# Mutating a minibinder against a DUF4325 domain-containing protein

The target, a DUF4325 domain-containing protein from unclassified Methanosarcinaceae: MNKLNVRQIVNDGMGVMSTDGKKVYAEIKREIEKNGKAIVSFKDFEIVTGNFLNGIVWKFPEDFNGKNINDLIEFVDISDGNRKLICSALRDAELCYRYPKEYEEIMNQFWEEFY

The starting binder, 94 residues long: MSYDLEEAIREAVKALDDLGEALEANEEERPLRAFGILRVLRAAKKILYEVIEERKEKKGISEDEVELLKEFINGEIKNLLVKKRLKRKIEEKE

Co-folded model of the target and the binder:
Amino acid sequence: MNKLNVRQIVNDGMGVMSTDGKKVYAEIKREIEKNGKAIVSFKDFEIVTGNFLNGIVWKFPEDFNGKNINDLIEFVDISDGNRKLICSALRDAELCYRYPKEYEEIMNQFWEEFY
Amino acid sequence: MSYDLEEAIREAVKALDDLGEALEANEEERPLRAFGILRVLRAAKKILYEVIEERKEKKGISEDEVELLKEFINGEIKNLLVKKRLKRKIEEKE
Repeated sequence: MNKLNVRQIVNDGMGVMSTDGKKVYAEIKREIEKNGKAIVSFKDFEIVTGNFLNGIVWKFPEDFNGKNINDLIEFVDISDGNRKLICSALRDAELCYRYPKEYEEIMNQFWEEFY
Repeated sequence: MSYDLEEAIREAVKALDDLGEALEANEEERPLRAFGILRVLRAAKKILYEVIEERKEKKGISEDEVELLKEFINGEIKNLLVKKRLKRKIEEKE
């Protein structure tokens, strides 16, 4: 079982962009499909942002619907604060997956007001 | 990533975290309506953009790095809007 190193995957100690988060998710998905579980280390990874975290979690509800993330992913070497942020991001992704019309309405409002 | 860009990101993350905490603290006593949340987030975006332009003028970050920071900020503002509005919209449907 391979331990995924986020700093190595991102080639940086910061998670800023969703594209870097998507790279992490691709490795996580591969490990789950291969080994039934992924171990993900945040060693030497200081800052996570919402953009980055959404890159990691956004597709999880769709790809693994009905499965408990705690059975499939173990996060290690992570601060309590960053663990809370990941859990919050996943919960938001699950709600967006379950309530896509409500999410779309918010996104339309965002585009109208900020672009 | 240059050192100056990393510092700008750290400052933006702190400011956005403080804003998120302020929005959460205010919600229990006087929840902002959707219009009020949009006003606060629009003002926050404007302020953050102005800080970024000051760093560019002081030669702290490049124009490419300015665009990356703006993209980052827009995404984080979007995330705050989704977080604050989605749960309420779901409750309105129940």

The target offers loops carrying Met14, Val16 and Met17 near acidic Asp12 and Glu46, a helix start at Gly50 and Asn51, and a stretch rich in hydrophobic and acidic residues from Asp92 to Tyr115. Binder helix 1 meets the loops, helix 2 meets the target's C-terminal end, and helix 3 runs across the site.

Every structure and binding outcome here comes from computation, not experiment. Each mutant is built on and compared with the template, meaning the best design so far.

## 1. K45R

My guess, going by the prediction, is that K45R leaves binding about unchanged. At this helix 2 position, lysine and arginine both rest against target Phe114 and hydrogen-bond to its backbone. One long cation apparently substitutes for the other, and the template keeps Lys45.

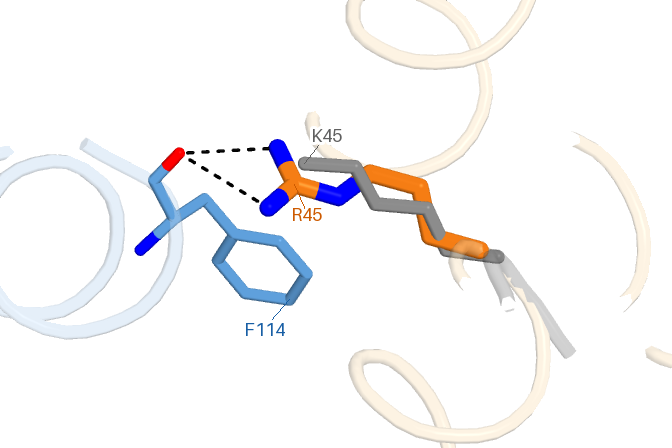
K45R beside target Phe114, with the old side chain gray, the new one orange and target residues blue. Each close-up shows one of several predicted models, with close polar atoms joined by dashes; the text goes by what most predictions agree on, which may be fewer bonds.

## 2. E6D/G75K/I90T

Let's talk about E6D/G75K/I90T. It is predicted to hurt binding badly and is dropped. No reliable complex emerges, so I can only reason from the old contacts. Threonine may cover target Leu95 and Tyr99 less well than isoleucine, lysine may crowd target Asn51, and aspartate keeps a negative charge near target Asp12.

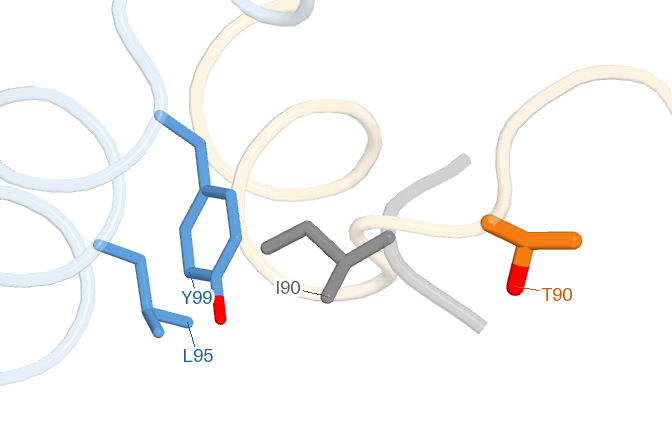
I90T with target Leu95 and Tyr99, the mutant overlaid on the template's pose.

## 3. E6R

For E6R, the computed call on binding is favorable. The original glutamate on helix 1 sits near target Asp12, acid against acid. Arginine replaces that likely repulsion with a salt bridge while still touching target Met14. This seems to outweigh the contacts that binder Ile9 and Leu68 lose with target Met14 and Met17, respectively. E6R joins the template.

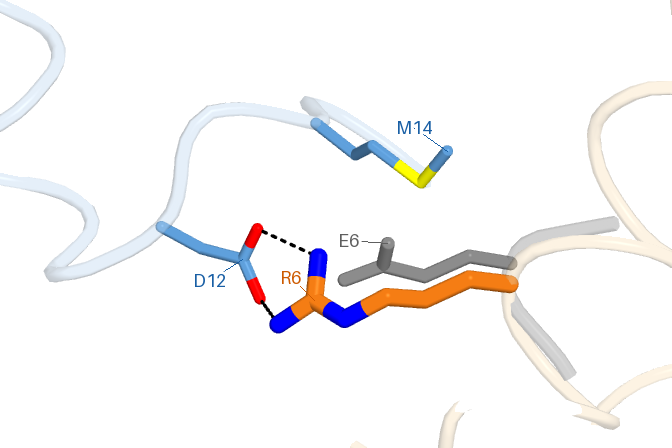
E6R with target Asp12 and Met14.

## 4. L68G

Flagging L68G: it is expected to bind far more loosely than the template, so Leu68 stays. This leucine only grazes target Val16, and the mutant has no dependable pose, so contacts don't explain the drop. Glycine may destabilize helix 3 or the binder's own packing.

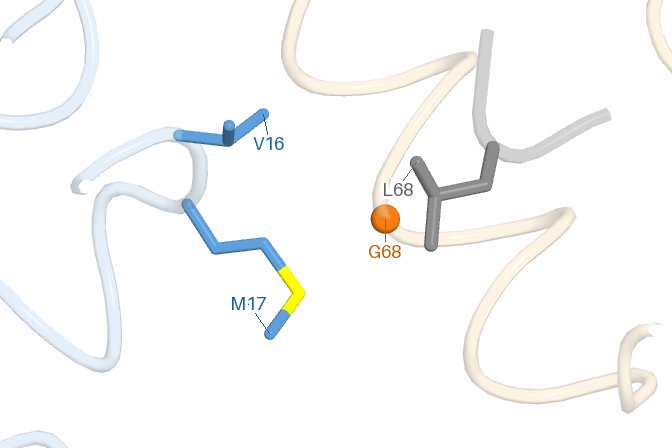
L68G with target Val16 and Met17.

## 5. K78A

Against this target, K78A is modelled as about as good a binder as the template, and it isn't kept. Alanine on helix 3 loses target Met107 but retains target Phe110, which binder Ile77 now touches too. The lysine's charge and reach look dispensable.

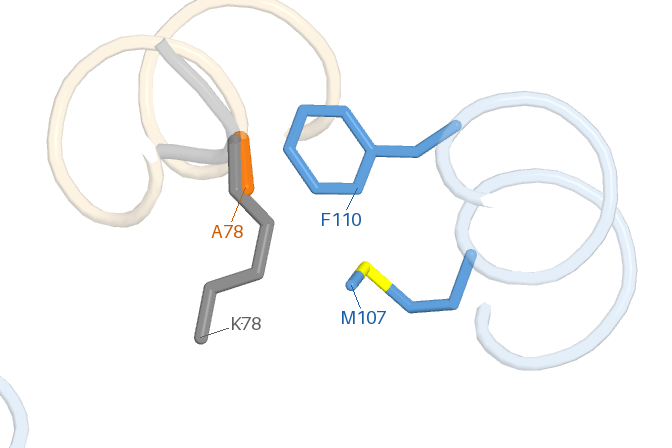
K78A with target Met107 and Phe110.

## 6. V82P

The V82P mutant's predicted binding falls far below the template's. Position 82 trades target Tyr103 for Met107 and Phe110. Next door, binder Lys83 gives up its hydrogen bond to target Ser88 and its salt bridge to target Asp92, bonding to target Asn54 instead. Proline lacks the backbone NH a helix needs, so I suspect it distorts helix 3. Val82 stays.

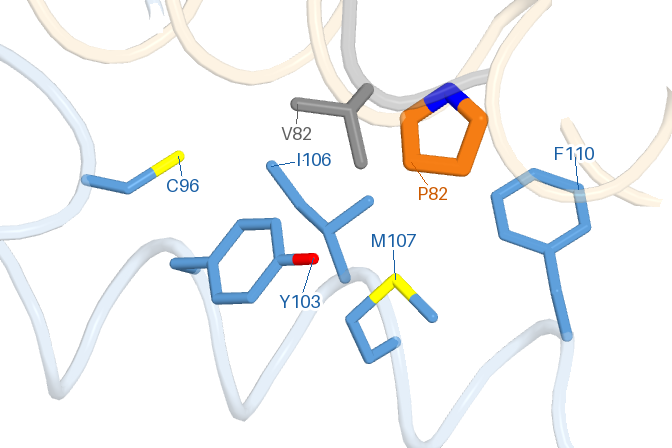
V82P with target Tyr103, Met107 and Phe110.

## 7. F72Y/N74V/R85L

I expect F72Y/N74V/R85L to leave binding roughly where it is. On helix 3, Tyr72 preserves the contacts with target Val16, Thr49 and Asn51, and Leu85 meets target Ile106 as arginine does. Binder Val74 still touches target Phe110 and Tyr115 but loses the hydrogen bond to the latter. The largely conserved packing may explain the tie, and the template is unchanged.

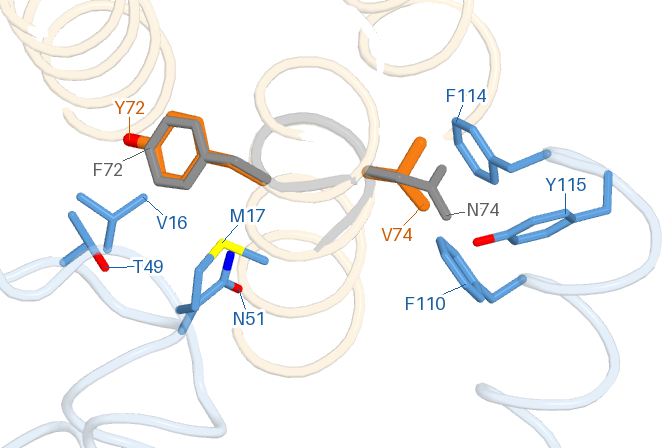
F72Y and N74V with target Val16, Thr49, Asn51, Phe110 and Tyr115.

## 8. E94L

Now let's take E94L. It makes no real difference to predicted binding and isn't carried forward. The binder's last residue only brushes target Tyr99 as glutamate and finds no consistent partner as leucine, so the added hydrophobic surface probably goes unused.

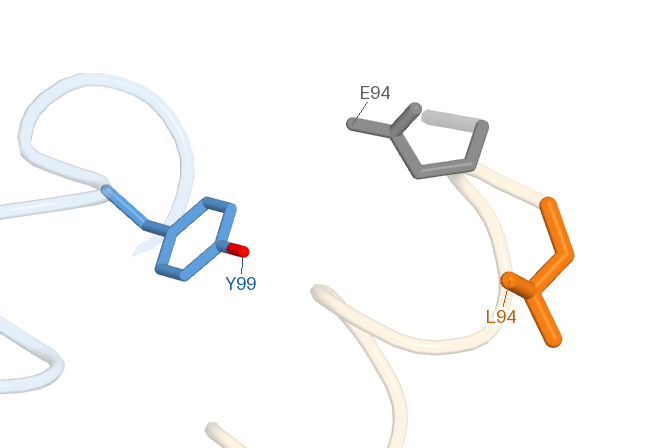
E94L with target Tyr99.

## 9. L86A

Evaluating L86A gives a strongly unfavorable binding prediction. Leu86 on helix 3 nestles among target Leu95, Cys96, Glu102 and Ile106, whereas alanine reaches only Ile106. That likely leaves a mostly hydrophobic pocket underfilled, and new salt bridges from binder Lys93 and Glu94 don't make up for it. The template keeps leucine.

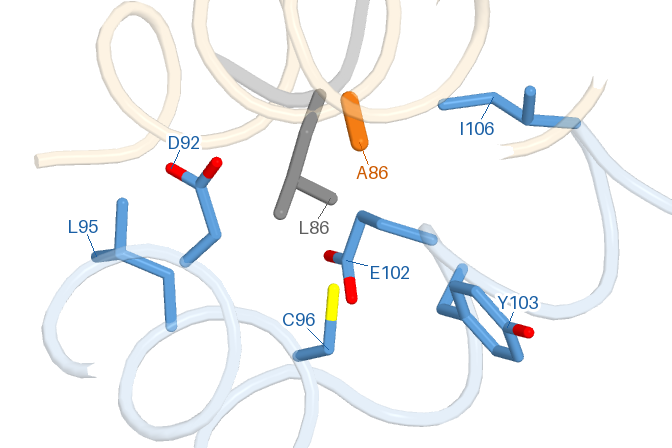
L86A with target Leu95, Cys96, Glu102 and Ile106.

## 10. R42G

Flagging R42G: its modelled binding is much looser than the template's. Arg42 on helix 2 lies against target Phe114 and holds target Glu113 through a salt bridge and a hydrogen bond to its backbone. Glycine merely skims target Phe110 and Phe114. Both lost contacts and a floppier helix could contribute, and Arg42 stays.

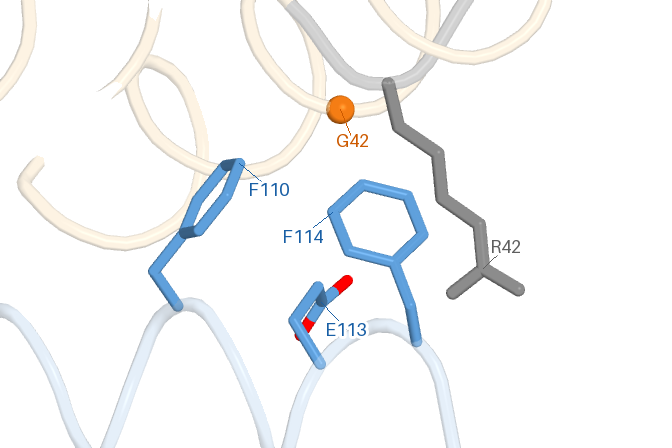
R42G with target Phe110, Glu113 and Phe114.

## 11. R6N/N74F/K93Y

For this target, R6N/N74F/K93Y is predicted to be a far worse binder than the template and is discarded. Binder Phe74 adds target Trp111 and Phe114 but loses the hydrogen bond to target Tyr115. Binder Tyr93 reaches target Tyr99 and hydrogen-bonds to target Glu102. Meanwhile, the salt bridges from positions 6 and 93 to target Asp12 and Glu105 disappear. Extra aromatic contact seems a poor trade for them, though no single mutation can be blamed.

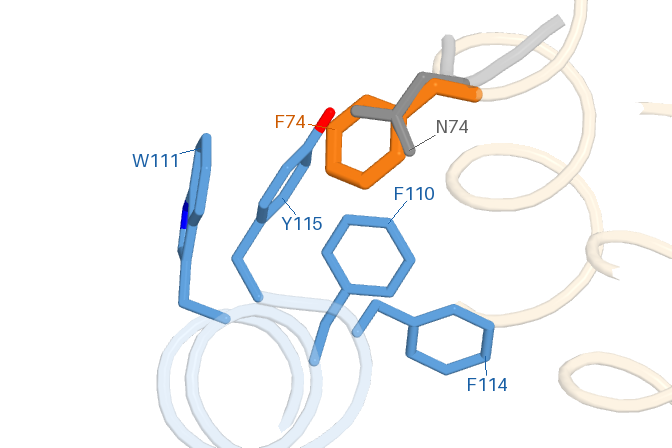
N74F with target Phe110, Trp111, Phe114 and Tyr115.

## 12. R42L/K45P/L86K

In computed binding, R42L/K45P/L86K greatly underperforms the template and is set aside. Its placement on the target is uncertain, but each mutation is suspect. Leucine cannot make the arginine's polar contacts with target Glu113, proline may bend helix 2, and lysine brings a charge to the pocket by target Leu95 and Ile106.

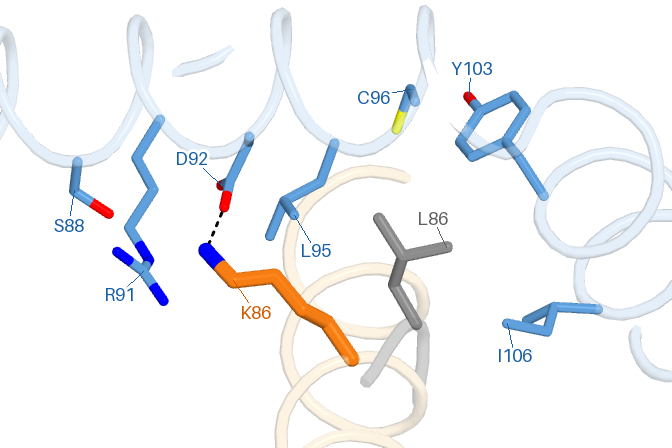
L86K with target Asp92, Leu95, Cys96 and Ile106.

## 13. G75S/E76D/E94D

My reading of the prediction is that G75S/E76D/E94D weakens binding sharply, so the template stands. Binder Glu76 hydrogen-bonds to the backbone of target Gly50 and Asn51, with further bonds to Asn51. The shorter Asp76 keeps only the bonds to the target backbone. Binder Ser75 gains a bond to target Asn51 while binder Phe72 and Asn79 lose theirs, and Asp94 at the binder's tip has no stable partner. A disturbed network around Asn51 is plausible, but the mutations aren't separated.

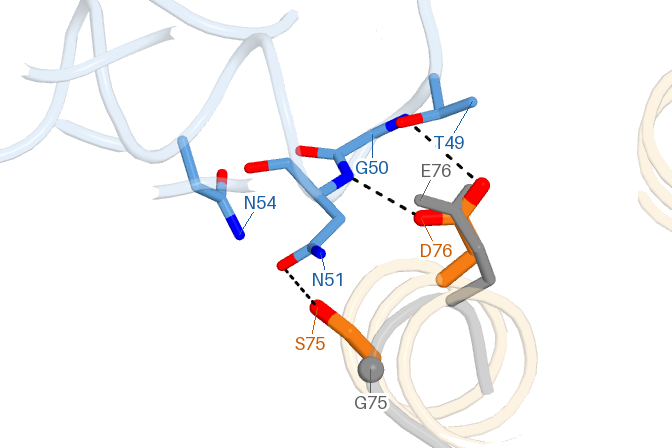
E76D and G75S with target Thr49, Gly50, Asn51 and Asn54.

## 14. R10M/E76T/L86Y

Let's look at R10M/E76T/L86Y. It hurts modelled binding severely and isn't kept. Without a trustworthy pose, the reasons are conjecture: methionine cannot form the salt bridge to target Glu46, threonine may fall short of target Gly50 and Asn51, and tyrosine may overfill the leucine's pocket.

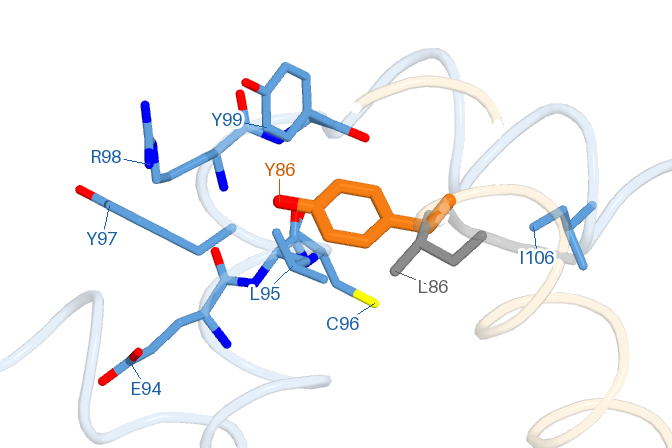
L86Y with target Leu95, Cys96, Tyr99 and Ile106, the mutant overlaid on the template's pose.

## 15. E76N

The call on E76N is strongly unfavorable for predicted binding. Asparagine hardly reaches target Gly50 and Asn51, and the glutamate's hydrogen bonds vanish, as does the one from binder Asn79 to target Asn51. Exposed backbone NH groups at a helix start suit a carboxylate, so charge and length probably both matter. Glu76 stays.

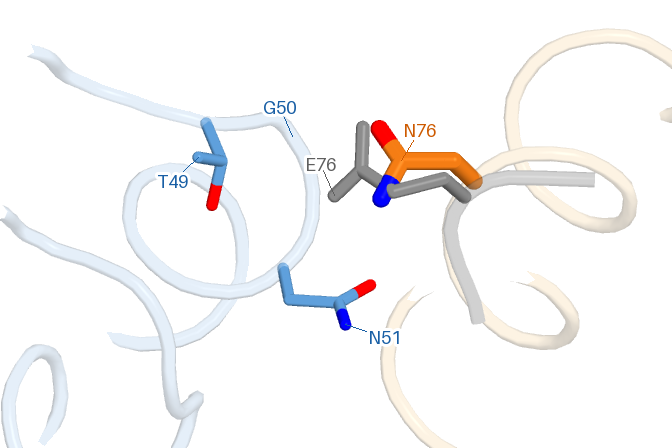
E76N with target Thr49, Gly50 and Asn51.

## 16. M1Q

Flagging M1Q: it is predicted to be looser than the template and is left out. The binder's first residue lightly touches target Asp12, Met14 and Val16 as methionine, and only the first two as glutamine. Elsewhere, binder Arg42 loses its bond to the target Glu113 backbone. These small shifts don't clearly explain the result.

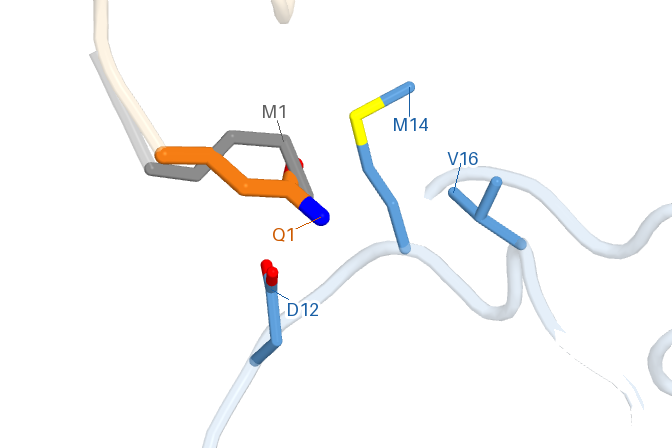
M1Q with target Asp12, Met14 and Val16.

## 17. L5F/I9V/R85L

Against the target, L5F/I9V/R85L is modelled as a better binder than the template and replaces it. On helix 1, Phe5 reaches target Val16, where leucine has no lasting contact, and Val9 touches target Met14 as well as Val16. Binder Leu85 keeps the contact with target Ile106. Binder Leu38 and Leu41 pick up target Phe110, while Arg42 lets go of target Glu113. R85L also appears in the neutral mutant 7, so I lean toward better coverage of the hydrophobic loop as the cause, though none of the three is tested alone.

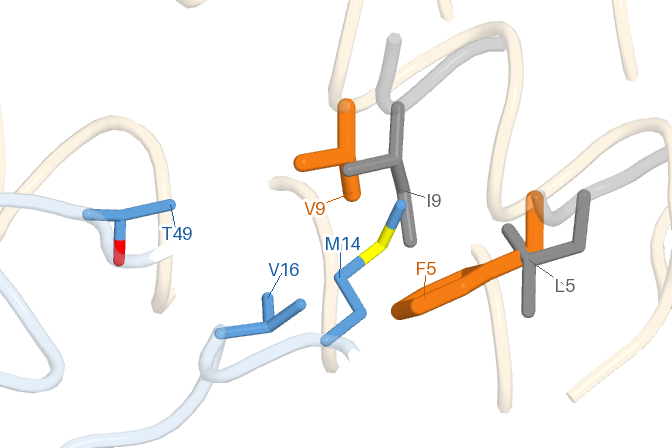
I9V and L5F with target Met14, Val16 and Thr49.

## What this target wants

The best design is L5F/E6R/I9V/R85L, predicted to bind far better than the start.

Its sequence: MSYDFREAVREAVKALDDLGEALEANEEERPLRAFGILRVLRAAKKILYEVIEERKEKKGISEDEVELLKEFINGEIKNLLVKKLLKRKIEEKE

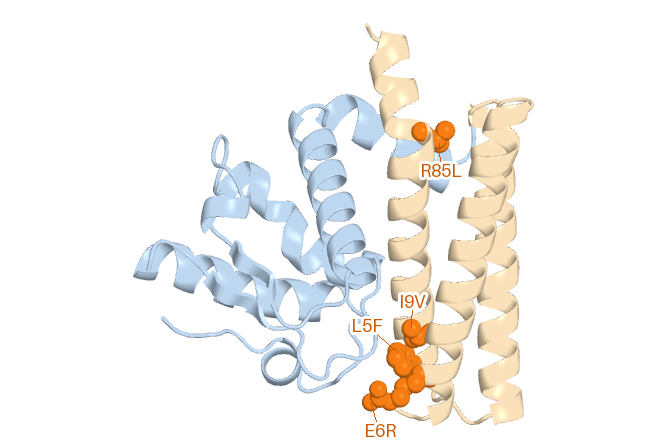
The final complex, with the target pale blue, the binder pale orange and the side chains changed from the start as orange spheres.

The predictions favor glutamate at binder position 76 against the backbone of target Gly50 and Asn51, and leucine at 86 between target Leu95, Cys96 and Ile106. They also favor arginine at 42, which ends up lying on target Phe110 and bonding to the backbone of target Gln109 and Phe110. Helix 1 does best with arginines at 6 and 10 facing target Asp12 and Glu46, plus hydrophobic side chains at 5 and 9 over target Met14 and Val16, although only position 6 is tested alone.

Binder positions 45, 78 and 94 tolerate arginine, alanine and leucine, respectively, while Met1 and Leu68 are worth keeping despite their modest contacts. The predictions argue against putting glycine or proline into the helices, shortening the side chains at 76 and 86, and setting an acid opposite target Asp12.